Mutations in a minibinder against a fungal glutathione peroxidase

A loop tryptophan marked the binding site on this fungal glutathione peroxidase, together with a neighbouring lysine, a phenylalanine and several leucines. All structures and outcomes described here were computed, and none was confirmed by experiment.

Target sequence: MSSFYDLAPLDKKGEPFPFEQLKGKVVLIVNVASKCGFTPQYTELEKLYKDHKDEGLTIVGFPCNQFGHQEPGNDEEIGQFCQLNFGVTFPILKKIDVNGSEADPVYEFLKSKKSGLLGFKGIKWNFEKFLIDKQGNVIERYSSLTKPSSIESKIEELLKK

Starting binder sequence: GMSVKEQIEMEYEMLREYLGDSQVEEIEQEVEKMMEEMGMTDEDSLEFLRNILKEVMEKAAQQ

Predicted complex (target, then binder):
């Protein structure tokens, strides 16, 4: 039985980002789109992070191209690859798959703990969110439609543990 | 060839073969909200539905 803290996905440089370093923090994991069109959620995520990082919140973003990439080459064009770091200060790690045979172990773990729409485990779109408490328990999974600001009260509750 | 909207309707019909009407209605409502609030296009909606159908069919094949 693996724990959340046994996970060690790669950062942008291809170096391990061990989740062991997240012990004692509330963590929000988000699969993020590379498209510029999702700017409102990035803005809300950054505000949430800035407002609570000193209290022990971290947000970890995983870029993922499995959703909404319909045209060849668009993911690699500068205009389509909006800089995910533009305006955000929380960790953005290495791009991964979240579904399928090549899915990153982080997402296999998260999906095993919380189901989404209609009880299905697969990630359905960009900006699904998983909330983890200070002990590494996956507390909740939020759909793409859930605004980051609407999670704030739960985050505050978990931070007070 | 089928238009994207016709393909979407086919995906809903295929989903109805595996799920109940209320479950498909829940999916339809989710798609409508995603189109309104997150800018999901018809092509995006088709992809979303195919992701759901894939999981539904995988579950059925395990039984």
């Amino acid at each position: 039985m693996s724990s959340f803290y046994d996970l060690a996905p790669l950062d942008k440089k291809g170096e391990p980002f061990p989740f062991e370093q997240l012990k004692g923090k509330v963590v929000l994991i988000v699969n993020v789109a590379s498209k510029c069109g999702f700017t409102p959620q990035y803005t809300e995520l950054e505000k949430l992070y800035k407002d609570h990082k000193d209290e022990g919140l971290t947000i970890v973003g995983f870029p993922c191209n499995q959703f909404g990439h319909q045209e060849p080459g668009n993911d690699e064009e500068i205009g389509q690859f909006c800089q995910l770091n533009f305006g955000v200060t929380f960790p953005i790690l290495k791009k991964i798959d979240v579904n399928g045979s090549e899915a990153d172990p982080v997402y296999e773990f998260l999906k095993s703990k919380k189901s989404g729409l209609l009880g299905f485990k697969g990630i359905k779109w960009n900006f699904e969110k998983f909330l983890i408490d200070k002990q590494g328990n996956v507390i909740e999974r939020y759909s793409s439609l859930t605004k980051p600001s609407s999670i704030e009260s739960k985050i505050e509750e978990l931070l007070k543990k | 060839g089928m238009s994207v909207k016709e393909q979407i309707e086919m995906e809903y019909e295929m989903l109805r073969e595996y799920l109940g009407d209320s479950q498909v209605e829940e999916i339809e409502q989710e798609v409508e909200k995603m189109m309104e609030e997150m800018g999901m296009t018809d092509e995006d909606s088709l992809e979303f539905l195919r992701n759901i159908l894939k999981e539904v069919m995988e579950k059925a094949a395990q039984q």

The 63-residue binder met the site mainly through its second and third helices and the loop between them. Each round applied several binder mutations to the current lead, initially the starting design, so reasons offered for individual mutations are inferences.

Round 1 tested E43D+F48K. Binder Glu43 had no steady contact, while Phe48 rested against target Leu117, Lys124 and Trp125. Predicted binding was greatly reduced, and the variant could not be placed with confidence. Lysine at 48 may have put a charge in a nonpolar contact, close to the target's own lysine.

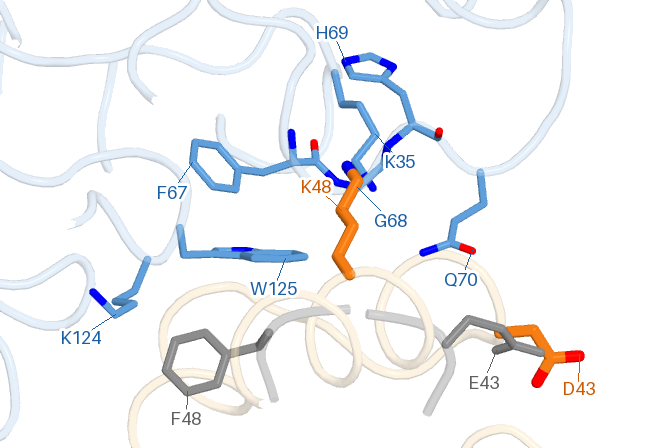
F48K and E43D overlaid on the lead's pose near target Lys124 and Trp125, with old side chains gray, new ones orange and target residues blue. Dashes in these pictures mark polar contacts in a single prediction; the text counts only contacts that most of the models share.

In round 2, E30N+K33F replaced two second-helix residues that touched target Leu145. The variant was expected to be a weaker binder, and its pose was uncertain. Asparagine offers a leucine less carbon surface than glutamate does, which may have contributed.

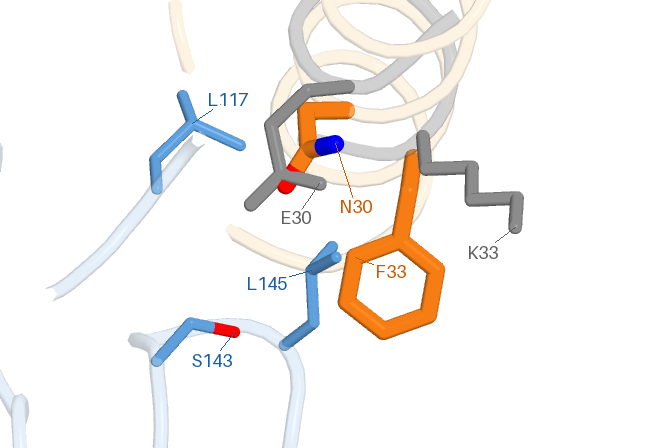
E30N and K33F with target Leu117, Ser143 and Leu145.

Round 3 combined L19V+M34I+E47R+K59Q. Binder Leu19 grazed target Leu118, Met34 lay on Trp125 and Leu145, and Lys59 on Phe120. Glu47 contacted target Phe67 and Trp125 and hydrogen-bonded to the Gly68 backbone. Predicted affinity fell. Ile34 kept both partners, but Arg47 only brushed target Gly68 and Gln59 left Phe120, losses that plausibly explain the decline.

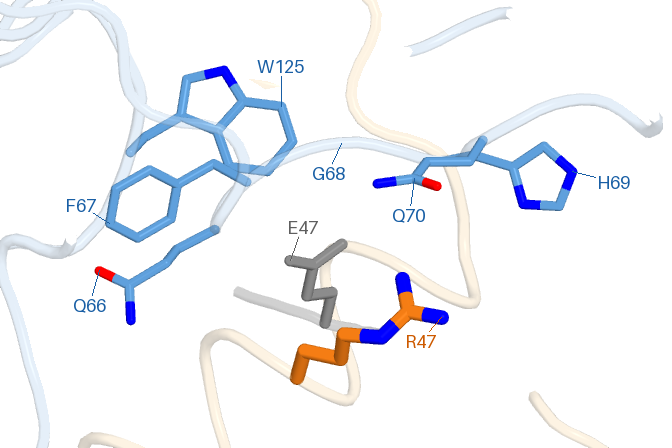
E47R with target Phe67, Gly68 and Trp125.

Round 4 introduced Q23T+D44S+F48Q+E55R. Binder Gln23 touched target Leu118, Asp44 touched Trp125, and Phe48 lay across Leu117, Lys124 and Trp125. Glu55 rested on target Phe120, hydrogen-bonded to the Lys121 and Gly122 backbone, and formed a salt bridge with Lys124. The set was predicted to destabilize the complex severely, and no reliable pose emerged. Arginine cannot replace a carboxylate as a hydrogen-bond acceptor, and polar Gln48 probably added to the cost.

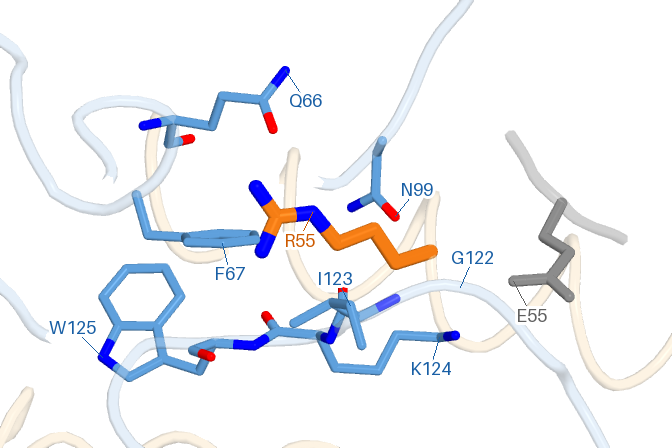
E55R overlaid on the lead's pose near target Gly122 and Lys124.

I27E+M38V followed in round 5. Binder Ile27 contacted target Leu118, and Met38, in the connecting loop, reached target Phe38, Ser144 and Leu145. The variant was inferior by the score, with no dependable placement. Either a charge against the leucine or the shorter reach of valine could have been responsible.

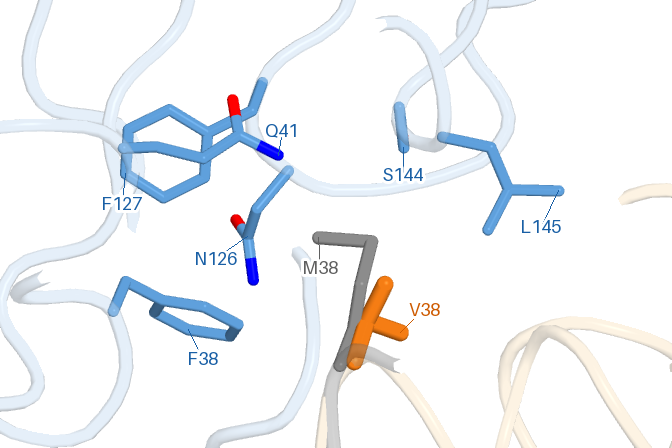
M38V overlaid on the lead's pose near target Phe38, Ser144 and Leu145.

Round 6 made E26D+E37A+N51Q+I52V. Binder Glu26 touched target Leu117 and Leu118, Glu37 touched Leu145, Ile52 lay on Lys124, and Asn51 skimmed Phe67 and Lys124. Predicted binding was reduced and the pose became unclear. Three contacting side chains had been shortened, perhaps thinning the packing.

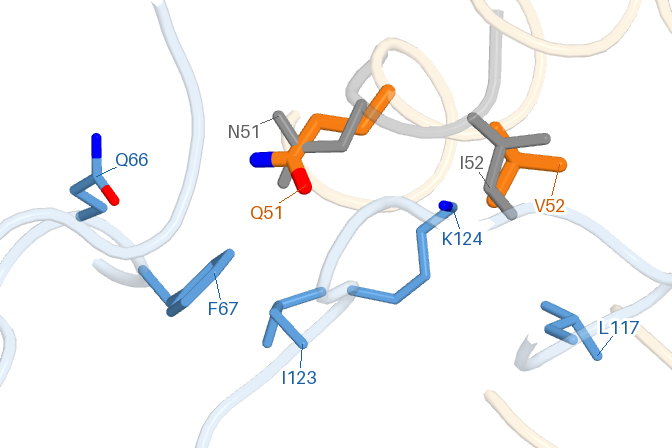
N51Q and I52V with target Phe67, Leu117 and Lys124.

Round 7 tried E26F+D44L+E55N+K59F. Binder Glu26 bordered target Leu117 and Leu118, Asp44 bordered Trp125, and Glu55 and Lys59 flanked Phe120, with Glu55 also bonding to the adjacent backbone and Lys124. Predicted affinity fell steeply, and the binding mode was unresolved. Added hydrophobic bulk apparently could not offset the loss of the glutamate's reach and charge at 55.

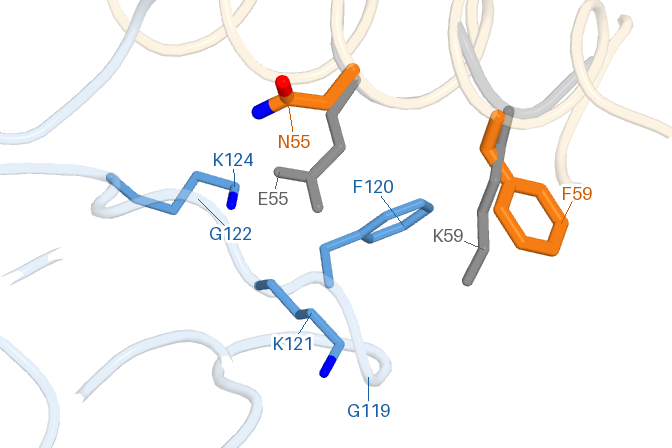
E55N and K59F overlaid on the lead's pose near target Phe120, Lys121 and Gly122.

In round 8, E26R+D44E+F48L+K59L altered binder contacts with target Leu117 and Leu118 (Glu26), Trp125 (Asp44), Leu117, Lys124 and Trp125 (Phe48), and Phe120 (Lys59). A weaker binder was expected. Glu44 gained a salt bridge to target Lys35 and Leu59 stayed on Phe120, but both Arg26 and Leu48 lost Leu117. Uncovering that leucine may have outweighed the new charge pair.

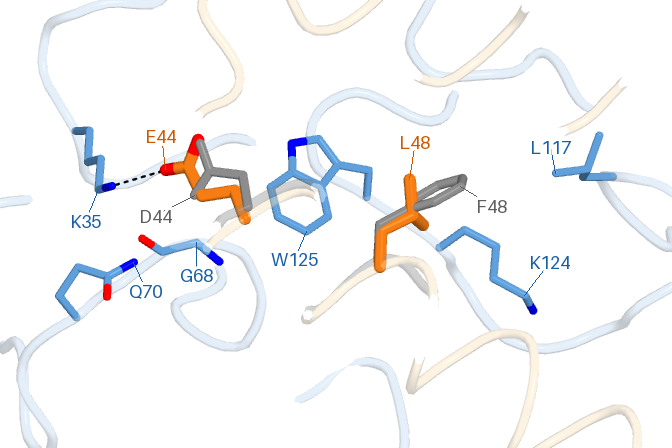
D44E and F48L with target Lys35, Leu117, Lys124 and Trp125.

Round 9 applied E30Y+M34F+F48D+N51Q. Binder Glu30 and Met34 shared target Leu145, Met34 and Phe48 shared Trp125, and Phe48 also met Leu117 and Lys124, while Asn51 made only glancing contacts. The variant was far inferior by the score and lacked a trustworthy pose. Aspartate at 48 probably removed needed nonpolar surface, and the two new rings may have crowded Leu145.

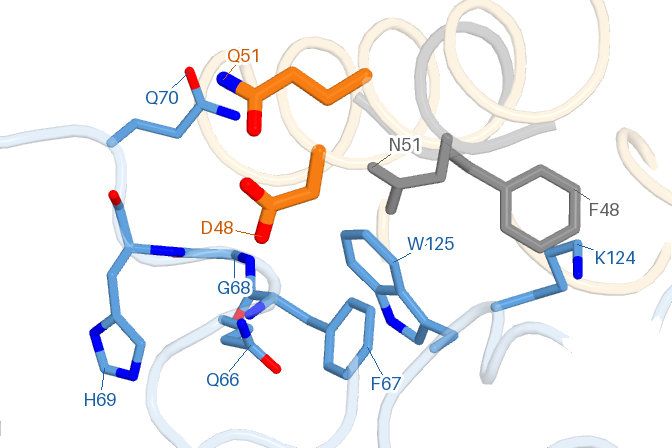
F48D and N51Q overlaid on the lead's pose near target Phe67, Lys124 and Trp125.

Round 10 paired M34L+M57R. Binder Met34 lay on target Trp125 and Leu145, and Met57 had no steady contact. The pair was predicted to stabilize the complex, and the variant became the current lead. Leu34 kept both partners, while Arg57 stayed off the target. Binder Glu30 gained target Leu117 and Asp44 gained a hydrogen bond to the His69 backbone, although Glu47 lost its bond to Gly68. Helix-favoring leucine may have seated the binder better, but its effect was not separated from that of Arg57.

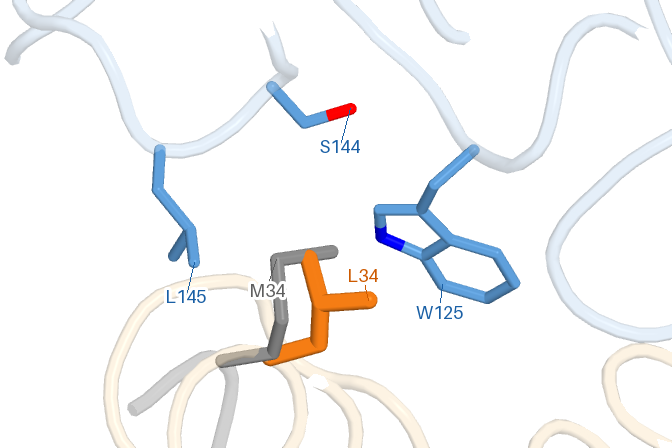
M34L with target Trp125, Ser144 and Leu145.

Round 11 examined D44F+E47D. Binder Asp44 now touched target Gly68 and Trp125 and bonded to the His69 backbone, whereas Glu47 merely grazed Gln66. Predicted binding was sharply reduced. Phe44 kept the packing but could not make the hydrogen bond, a plausible cause, and Asp47 remained marginal.

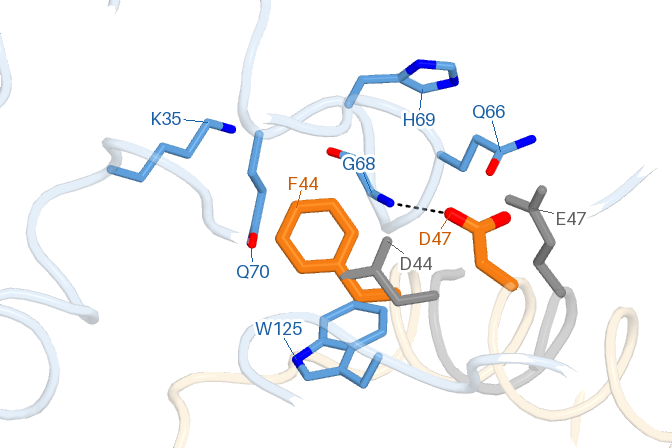
D44F and E47D with target Gly68, His69 and Trp125.

Round 12 brought Q23E+E30F+E43K+F48L. In the current lead, binder Gln23 touched target Leu118, Glu30 touched Leu117, Phe48 touched Lys124, and Glu43 had no steady partner. Predicted affinity rose, and all four mutations were carried forward. Phe30 spanned target Leu117, Lys124 and Leu145, Lys43 reached His69, and Glu23 and Leu48 retained the earlier contacts. A ring bridging two leucines was the likeliest source of the gain. By covering Leu117, it may also have made Leu48 easier to accommodate than in round 8.

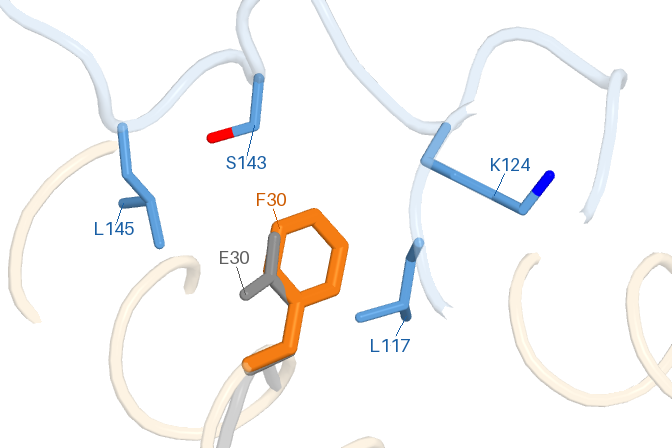
E30F with target Leu117, Lys124 and Leu145.

Round 13 tested E26K+F30Y+K43E+L48A. Binder Glu26 lay on target Leu117 and Leu118, Phe30 on Leu117, Lys124 and Leu145, Lys43 on His69, and Leu48 on Lys124. The variant was expected to be a much weaker binder. Lys26 lost Leu117, Glu43 lost His69, Tyr30 traded Lys124 for Ser143, and Ala48 scarcely reached Lys124. Reduced packing along the target lysine's aliphatic stem may have mattered most.

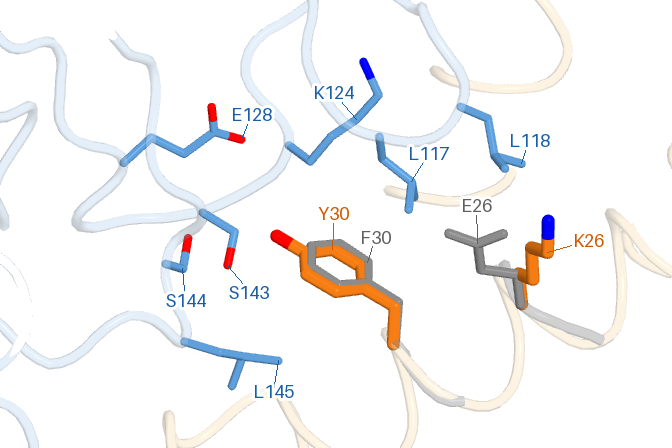
F30Y and E26K with target Leu117, Leu118, Lys124 and Ser143.

In round 14, M38N+K43A replaced binder Met38, by then against target Trp125 and Phe127, and Lys43, against His69. The pair was predicted to destabilize the complex. Asn38 touched only target Phe38, and Ala43 touched Glu71. As with valine earlier, a short side chain seemed a poor substitute for flexible methionine among aromatic rings.

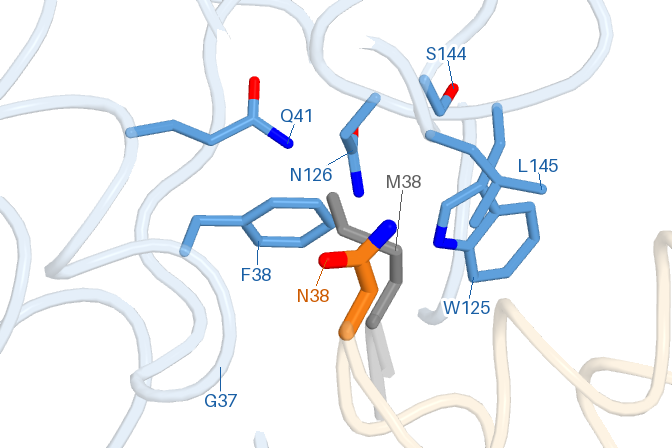
M38N with target Phe38, Trp125 and Leu145.

Round 15 made D42E+V56A. Binder Asp42 had no steady contact, and Val56 lay on target Phe120. The variant was superior by the score and became the current lead. Glu42 remained off the target, and Ala56 kept its partner. Binder Leu19 and Lys59 now also packed against Phe120, and Phe30 reached target Ser143. The smaller alanine may have let the target ring settle among more neighbours, though better helix formation could also have contributed.

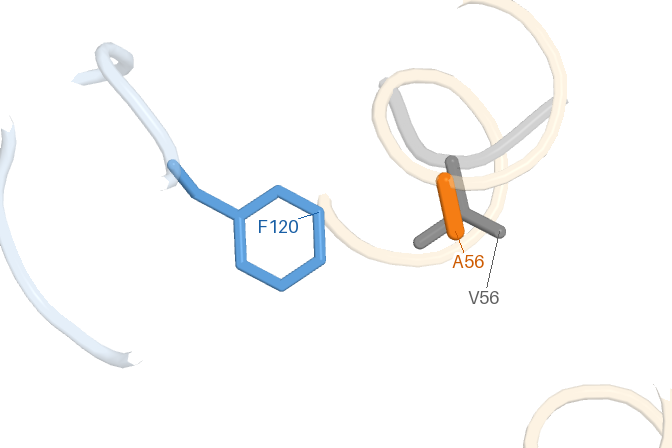
V56A with target Phe120.

Round 16 combined E23P+E37Y, at binder residues touching target Leu118 and Leu145, respectively. Predicted affinity dropped substantially, and the model found no convincing pose. Proline may have distorted the second helix, or tyrosine may have been too bulky beside Leu145.

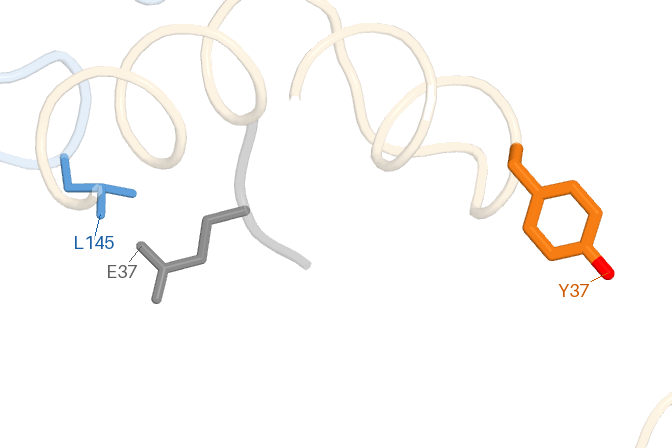
E37Y overlaid on the lead's pose near target Leu145.

Round 17 introduced F30A+E55D. Binder Phe30 covered target Leu117, Lys124, Ser143 and Leu145, while Glu55 lay on Phe120 and bonded to the Lys121 and Gly122 backbone. A far weaker binder was expected. Ala30 only brushed Leu145. Asp55 stayed on Phe120 and formed a salt bridge with Lys124 but lost the backbone bonds, suggesting that charge could not make up for the missing ring and shorter reach.

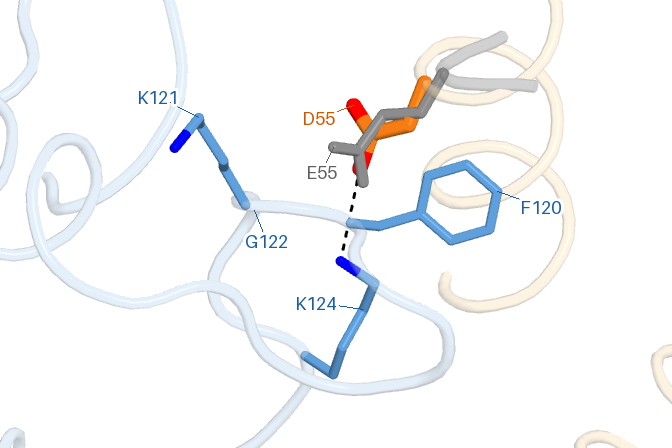
E55D with target Phe120, Lys121, Gly122 and Lys124.

M40Q+K59Y came in round 18, where binder Met40 had rested on target Trp125 and Lys59 on Phe120. Predicted binding was greatly reduced. Gln40 still touched the tryptophan, but Tyr59 made no steady contact, and binder Glu26 lost target Leu117. A more polar partner for Trp125 and a less enclosed Phe120 were both possible causes.

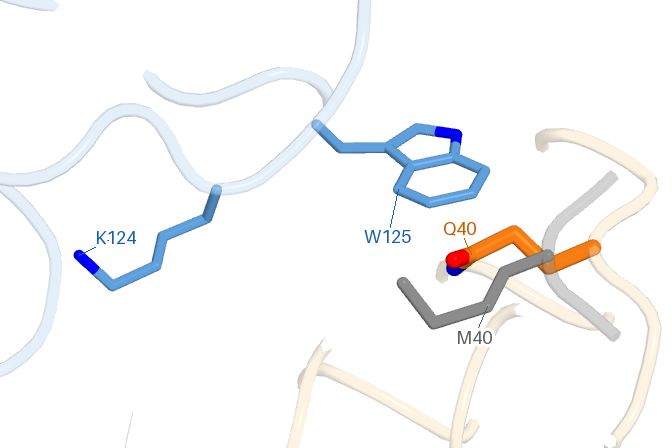
M40Q with target Lys124 and Trp125.

Round 19 tried L48V+E55V. Binder Leu48 lay on target Lys124, and Glu55 held Phe120 and the Lys121 and Gly122 backbone. The mutations were predicted to destabilize the complex strongly. Val48 made only faint contacts, Val55 kept Phe120 without the hydrogen bonds, and binder Leu19 and Ala56 both lost Phe120. The glutamate may have been holding that target loop in position for the surrounding packing.

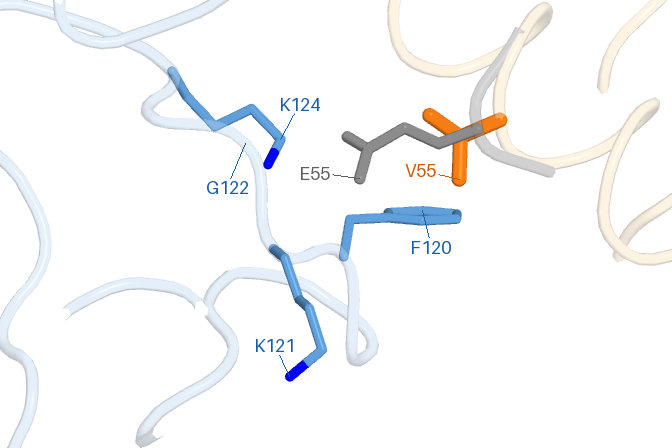
E55V with target Phe120, Lys121, Gly122 and Lys124.

The best design was the lead from round 15, carrying Q23E+E30F+M34L+D42E+E43K+F48L+V56A+M57R. It had a confidently modelled interface and was expected to be a much stronger binder than the starting design.

Final binder sequence: GMSVKEQIEMEYEMLREYLGDSEVEEIEQFVEKLMEEMGMTEKDSLELLRNILKEAREKAAQQ

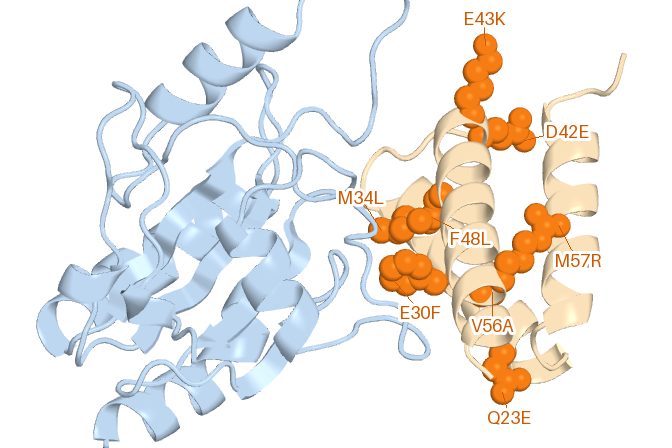
The final complex, with the target pale blue, the binder pale orange and side chains that differ from the start as orange spheres.

Although no mutation was tested alone, the predictions favored nonpolar packing supported by a well-placed carboxylate. Target Trp125 was best served by binder Leu34, Met38 and Met40, with Asp44 alongside. Binder Phe30 bridged target Leu117 and Leu145, Glu26 and Ile27 covered Leu118, and Leu48 and Ile52 lay along Lys124. Around target Phe120, the favored arrangement was a small residue at binder position 56, with Leu19 and Lys59 nearby and a glutamate at 55 long enough to reach the Lys121 and Gly122 backbone. The predictions disfavored sets that replaced Glu55, put polar or small residues at 48, shortened the loop methionine at 38 or made Met40 polar, or placed tyrosine, asparagine or alanine at 30. Proline in the second helix and bulky hydrophobic residues at 44 or 59 also appeared only in variants predicted to bind more weakly.